Designing an antibody Fv against a Pseudomonas VF_A0006 family protein

The binder covers a helical surface on the target, a four-cysteine protein of the VF_A0006 family from Pseudomonas (the sequence here may be a single domain of it). That surface mixes tyrosines, leucines and a methionine with polar and charged side chains. Every structure and outcome below is computed, with designs compared by a score for the predicted interface, and none has been confirmed by experiment.

Target sequence: MSYKVSAICFLVMAFSSGAFADDDEYNACLLQYQKDAKTNLSAYLIEYACRKTYQEGAFLLGKEKAYYECLLKNIPGVENSMAVNQIQNACRRQYLE

Starting Fv: VH: EVKLVESGGDLVKPGGSLKLSCAASGFTVRKYLMSWVRQTPDKRLEWVATITPYQGSTYYPDSVKGRFTISRDNAKNTLYLQIDSLKSEDTAIYFCARGEFLPIYAYWGQGTSVTVSS VL: DIVMTQSPATLSVTPGDRVSLSCRASQTVGENLHWYQQKSHESPRLLIKFAKTLLSGIPSRFSGSGSGSDFTLSINSVEPEDVGVYYCQNSVDFLTTFGGGTKLEIK

Binder residues carry H: for the heavy chain or L: for the light chain, and target residues have no prefix. Numbering runs sequentially along each chain and follows no antibody scheme.

At the start, CDR-H2 places H:T52 and H:P53 against Y44, H:Y54 against R51 and H:Y59 against N40. In CDR-H3, H:F101 lies against L45, Y48 and Q88, and its backbone hydrogen bonds to Y44. In the light chain, L:E31 forms salt bridges with R92 and R93, L:N32 hydrogen bonds to N85, and L:F50 rests on R92. L:V92 meets M82 and N85, while L:F94 covers N40, L41 and Y44. Each design is built on, and compared with, the best one so far, called the template.

Design 1 combines H:Q55Y/H:E100R, in CDR-H2 and CDR-H3, and is far inferior by the score. In the template, H:Q55 only grazes E47 and H:E100 only grazes Y44. The mutant cannot be placed on the target with confidence, so there are no new contacts to interpret. The added bulk, the charge reversal or both could be responsible. The starting Fv remains the template.

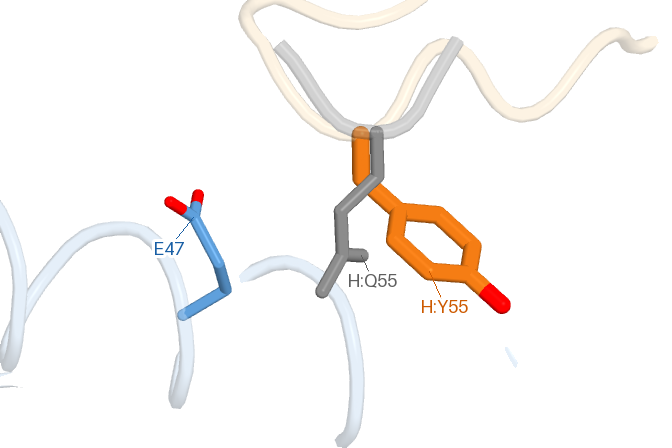
H:Q55Y is overlaid on the earlier pose near E47, with the old side chain in gray, the new one in orange and the target in blue. Each close-up shows one of several predicted models, with close polar atoms joined by dashes; a bond that most other predictions lack is treated as absent in the text.

Design 2 makes H:P53E in CDR-H2, and the modelled interface improves greatly. Proline simply rests against Y44. Glutamate keeps that contact, adds a hydrogen bond to Y44, and lies along R51, with which it forms a salt bridge. Nearby, H:L102 settles against L41 and Y44, while H:F101 loses its backbone hydrogen bond. The gain probably comes from placing a carboxylate where both a tyrosine and an arginine can engage it. H:P53E is carried forward.

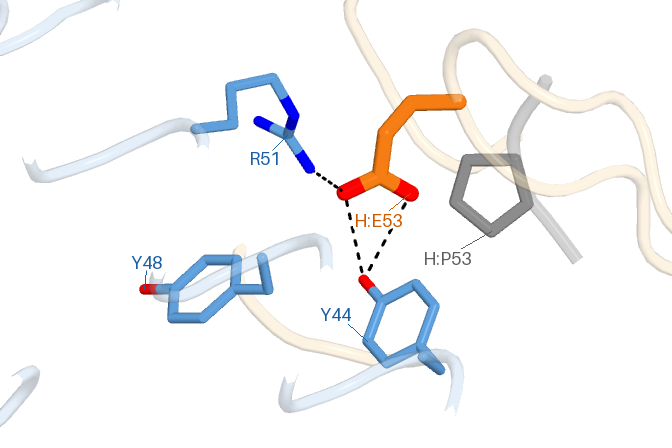
H:P53E is shown with target residues Y44, Y48 and R51.

Design 3 changes the next residue with H:Y54F, which is predicted to be neutral. Either ring sits against R51, suggesting that the aromatic face makes the contact and the hydroxyl adds little. The template keeps its tyrosine.

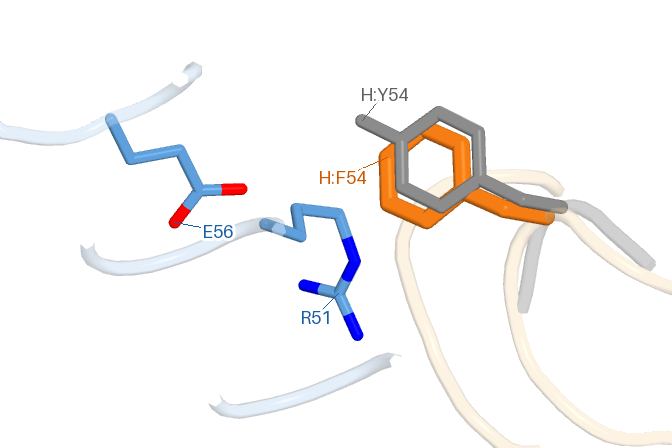
H:Y54F is shown beside R51 and E56 of the target.

Design 4 introduces L:E31D in CDR-L1, and predicted affinity increases. In the current template, the glutamate lies against R93 and pairs with that arginine alone. Aspartate, a methylene shorter, forms salt bridges with both R92 and R93, although the like charge of E97 stays close. A plausible reading is that the shorter, less flexible acid holds its charge more steadily between the arginines. L:E31D joins the template.

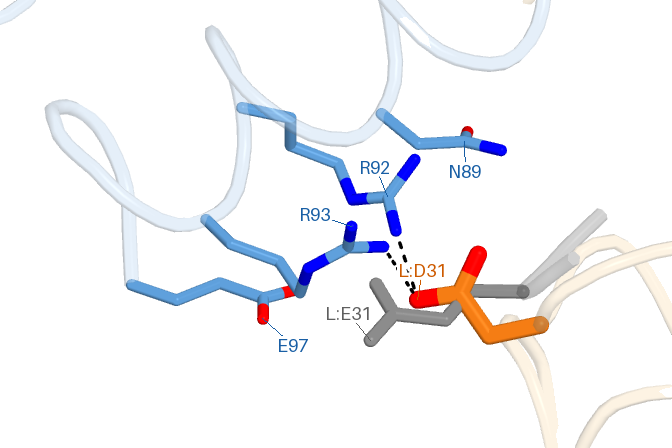
L:E31D is shown among target residues N89, R92, R93 and E97.

Design 5, H:F101I in CDR-H3, is expected to be a weaker binder. Isoleucine retains L45 and Y48 and recovers the backbone hydrogen bond to Y44, but it no longer reaches Q88. H:L102 also comes away from L41 and Y44, and L:V92 from M82. The smaller, beta-branched side chain may reseat the loop at the expense of the surrounding packing. The mutation is dropped.

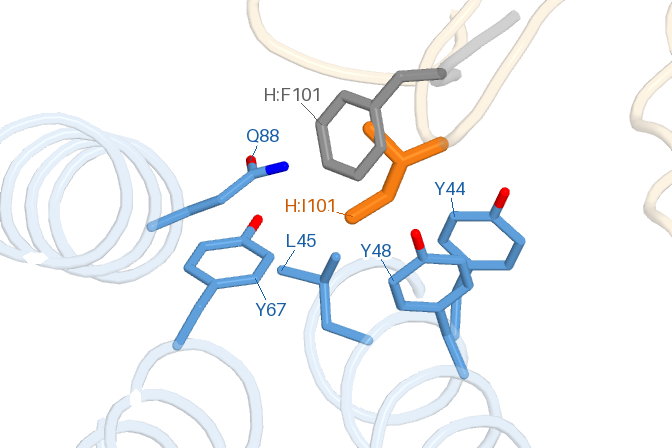
H:F101I is shown with Y44, L45, Y48, Y67 and Q88 of the target.

Design 6 returns to CDR-L1 with L:D31Y, and the modelled interface deteriorates sharply. Tyrosine can lean on R93, but the salt bridges to R92 and R93 are gone. Removing the charge near E97 apparently does little to offset that loss, which suggests that this arginine patch is best met by an acid. L:D31 stays.

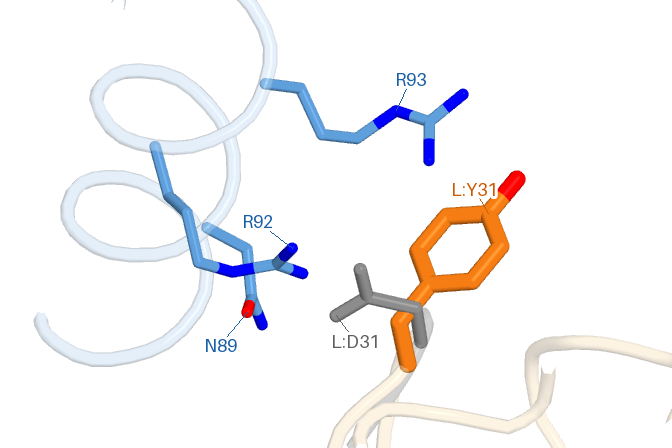
L:D31Y is shown near target residues N89, R92 and R93.

Design 7 carries H:Y59L in CDR-H2 and is inferior by the score. Tyrosine lies against N40, whereas leucine hardly reaches it. L:F94 picks up L41, but that does not compensate. A flat ring probably covers the asparagine better than a shorter, branched chain does. The template is unchanged.

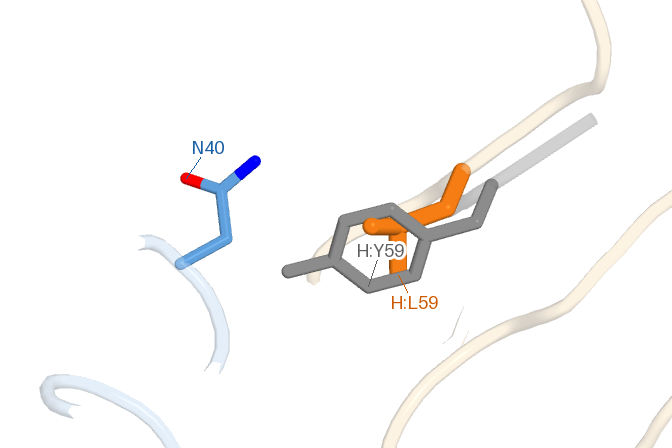
H:Y59L is shown next to N40 of the target.

Design 8 pairs H:Q55L/L:D31E, in CDR-H2 and CDR-L1, and predicted affinity decreases greatly. In this template, H:Q55 touches E47 and hydrogen bonds to Y26. Leucine keeps the E47 contact but has no polar group for the bond. Glutamate at L:31 still pairs with both arginines and also lies against R93, yet L:N32 loses a hydrogen bond to N89 and L:V92 leaves M82. Undoing design 4 and removing the glutamine amide may both hurt, but their shares cannot be separated. Neither mutation is kept.

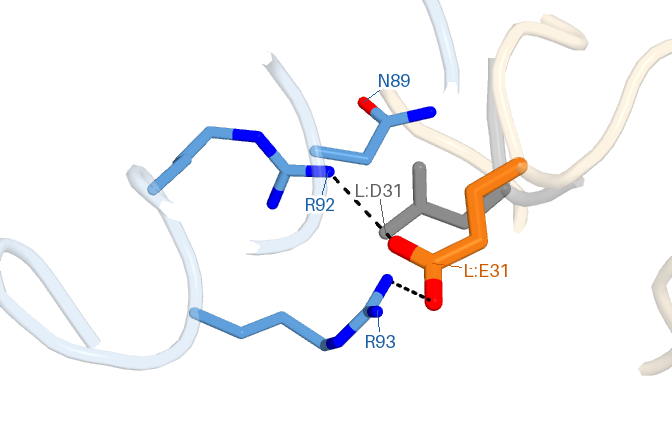
L:D31E is shown with target residues N89, R92 and R93.

Design 9 makes H:E53M/L:F94W, in CDR-H2 and CDR-L3, a combination predicted to be strongly deleterious. Methionine contacts Y44, Y48 and R51 but gives up the hydrogen bond and salt bridge of the glutamate. Tryptophan keeps N40 and Y44 and adds L41. H:F101 regains its backbone bond to Y44, while H:Q55 loses its packing with E47, H:Y59 with N40 and H:L102 with L41. Losing the carboxylate is a likely cost given design 2, though the larger ring could also displace its neighbors. Both mutations are discarded.

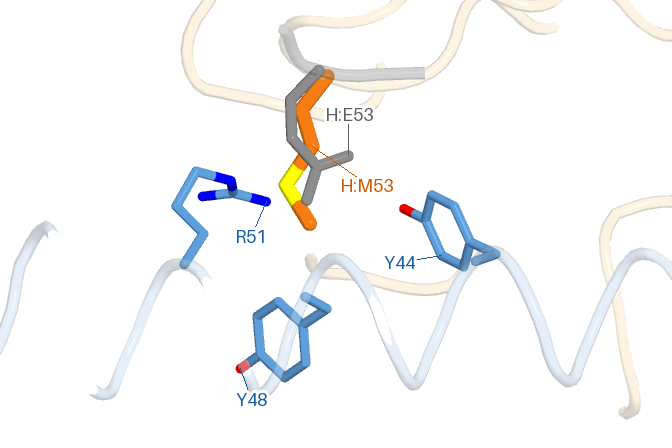
H:E53M is shown beside Y44, Y48 and R51 of the target.

Design 10, L:F94H in CDR-L3, is expected to be a much weaker binder. Phenylalanine spans N40 and Y44, while histidine holds only Y44. The smaller, more polar ring seems a poor match for a site that offers mainly packing. The template retains L:F94.

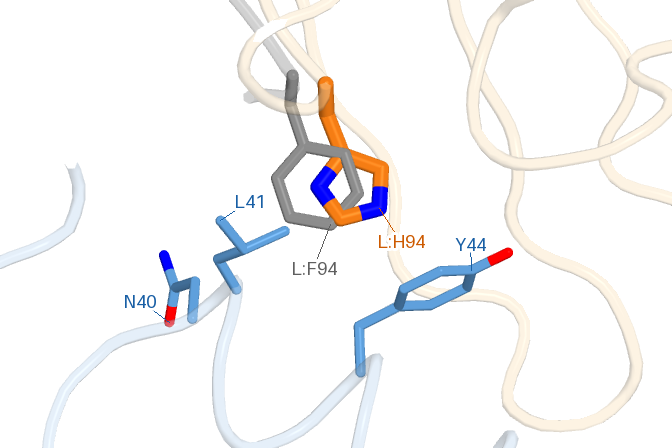
L:F94H is shown with target residues N40, L41 and Y44.

Design 11 puts H:Y59F into CDR-H2 and is about level with the template by the score. Phenylalanine preserves the N40 contact, and L:F94 gains L41. Taken with the leucine in design 7, this suggests that the ring matters here and the hydroxyl is dispensable. H:Y59 stays in place.

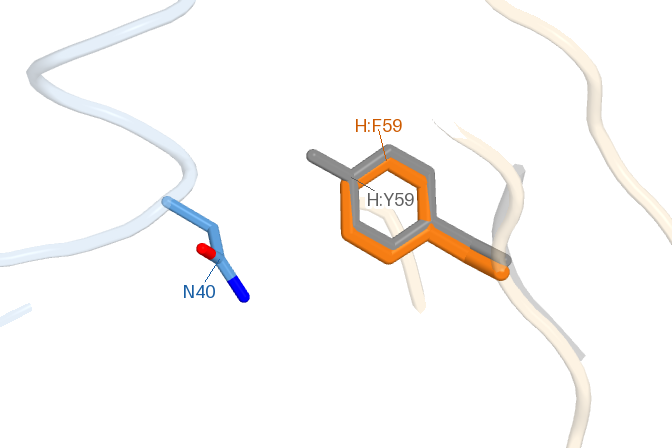
H:Y59F is shown alongside target residue N40.

Design 12 makes H:F101Y in CDR-H3, and predicted affinity decreases steeply. Where phenylalanine touches L45, Y48 and Q88, tyrosine keeps only Y48, and L:F94 trades N40 for L41. The added hydroxyl may be hard to accommodate in these partly nonpolar surroundings without a hydrogen bond partner, forcing the ring to shift. The mutation is not carried forward.

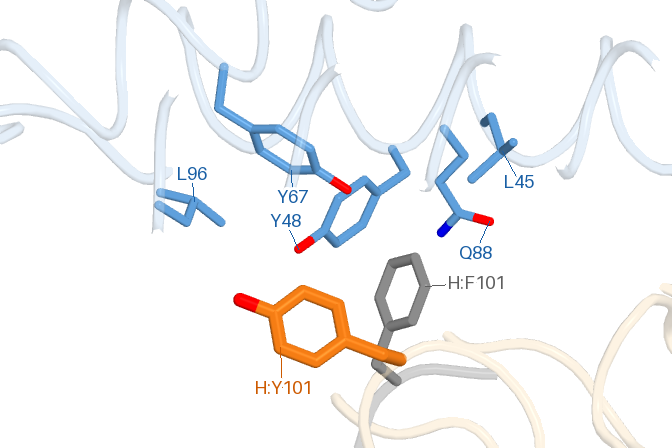
H:F101Y is shown among L45, Y48, Y67, Q88 and L96 of the target.

Design 13 combines H:F101W/H:P103T, both in CDR-H3, and is superior by the score. Tryptophan exchanges the L45, Y48 and Q88 contacts for Y67, R92 and L96, whose aromatic, cationic and aliphatic side chains all suit a broad indole ring. L:D93 also gains a hydrogen bond to S81. Neither proline nor threonine at H:103 makes a lasting target contact, but replacing proline could let the loop adjust. Since neither mutation is tested alone, the credit belongs to the pair, and both enter the template.

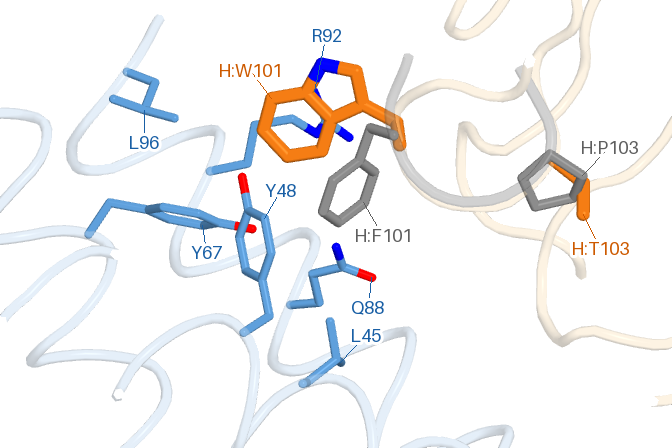
H:F101W/H:P103T is shown with target residues L45, Y48, Y67, Q88, R92 and L96.

Design 14 introduces H:L102A in the same loop, and the modelled interface deteriorates badly. Leucine fits against L41 and Y44, whereas alanine only brushes Y44, and L:D93 loses its own contact with L41. The truncation probably leaves a gap over this hydrophobic patch. H:L102 is retained.

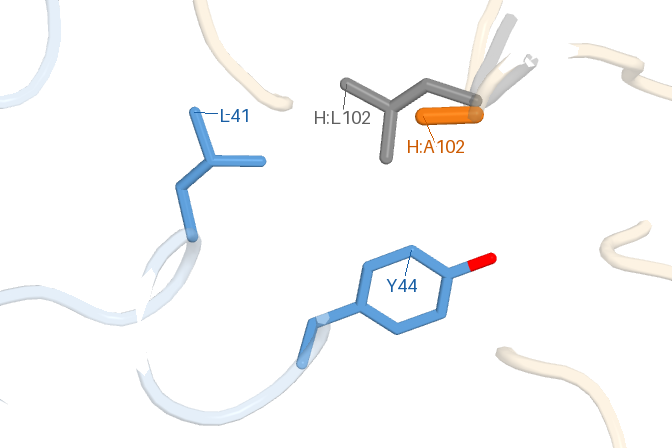
H:L102A is shown next to L41 and Y44 of the target.

Design 15 carries L:V92W in CDR-L3, which is predicted to be deleterious. Like valine, tryptophan contacts M82 and N85 and hydrogen bonds to N85 through its backbone. It also reaches S81, while L:D93 loses L41. These contacts do not clearly explain the result, although the bulk may disturb the neighboring residue. The template keeps valine.

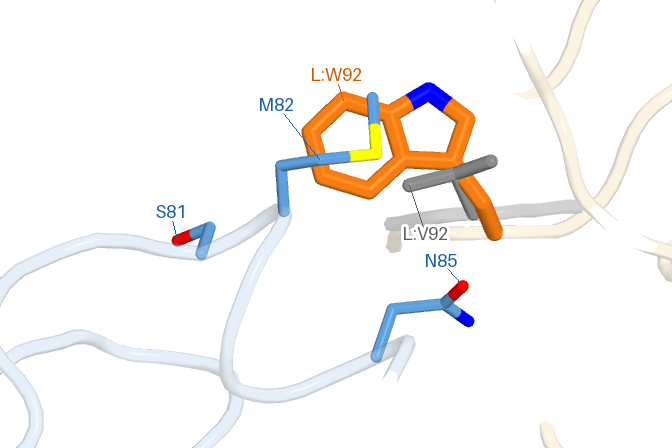
L:V92W is shown with target residues S81, M82 and N85.

Design 16, L:F94I in CDR-L3, is inferior by the score. In the current template, phenylalanine covers N40, L41 and Y44. Isoleucine misses Y44, and L:D93 comes off L41, though H:E53 gains packing against R51. Together with the histidine result, this suggests that the site calls for both the reach and the nonpolar face of a phenyl ring. The mutation is set aside.

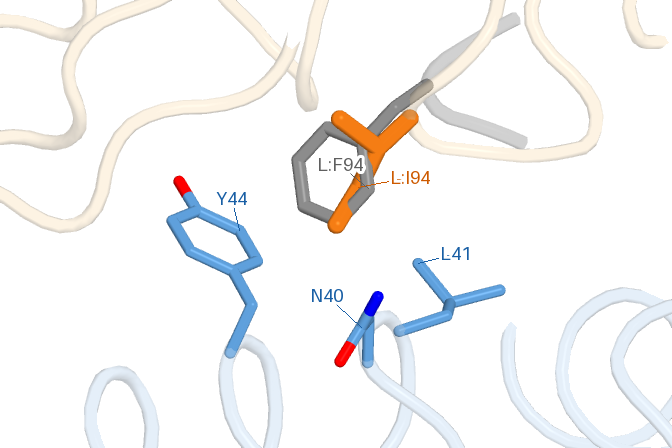
L:F94I is shown beside N40, L41 and Y44 of the target.

Design 17 makes L:T28S in CDR-L1, and predicted affinity is essentially unchanged. Threonine only skims M82 and Q86, and serine skims just M82. A hydrogen bond appears between H:Q55 and E47 without evident benefit. The methyl group probably matters little at this edge of the interface, and the template keeps threonine.

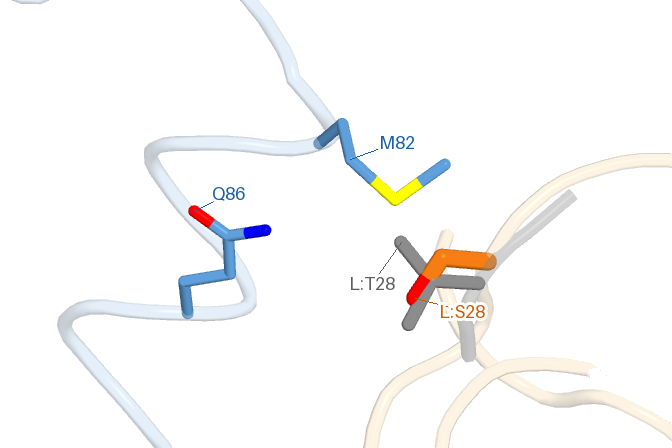
L:T28S is shown near target residues M82 and Q86.

The best overall is design 13, which carries H:P53E/H:F101W/H:P103T/L:E31D relative to the starting Fv. It is far superior to the start by the score, and its interface is predicted with confidence.

Final Fv: VH: EVKLVESGGDLVKPGGSLKLSCAASGFTVRKYLMSWVRQTPDKRLEWVATITEYQGSTYYPDSVKGRFTISRDNAKNTLYLQIDSLKSEDTAIYFCARGEWLTIYAYWGQGTSVTVSS VL: DIVMTQSPATLSVTPGDRVSLSCRASQTVGDNLHWYQQKSHESPRLLIKFAKTLLSGIPSRFSGSGSGSDFTLSINSVEPEDVGVYYCQNSVDFLTTFGGGTKLEIK

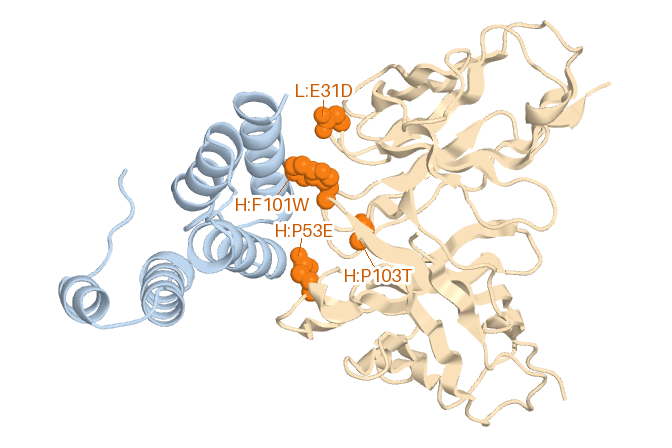
The final complex is shown with the target in pale blue, the binder in pale orange and the side chains that differ from the start as orange spheres.

For this target, the predictions favor acids facing the arginines, with nonpolar packing between them. That means glutamate at H:53 for R51 and Y44, and aspartate at L:31 for R92 and R93. Leucine at H:102 and phenylalanine at L:94 cover the patch around L41 and Y44, while tryptophan at H:101, accompanied by threonine at H:103, reaches Y67, R92 and L96. Either tyrosine or phenylalanine serves at H:54 against R51 and at H:59 against N40, and L:28 accepts threonine or serine. Around M82 and N85, the favored design keeps a compact valine at L:92, with hydrogen bonds from L:N32 and L:D93 nearby.

The predictions argue against giving up the acid at L:31, trimming H:102 to alanine, or replacing the rings at H:59, H:101 or L:94 with branched aliphatic side chains. They also disfavor tyrosine at H:101, histidine at L:94 and tryptophan at L:92. Mutations away from H:E53, H:Q55 and H:E100 are tested only in pairs, all of which fare poorly, so keeping those residues is the cautious choice.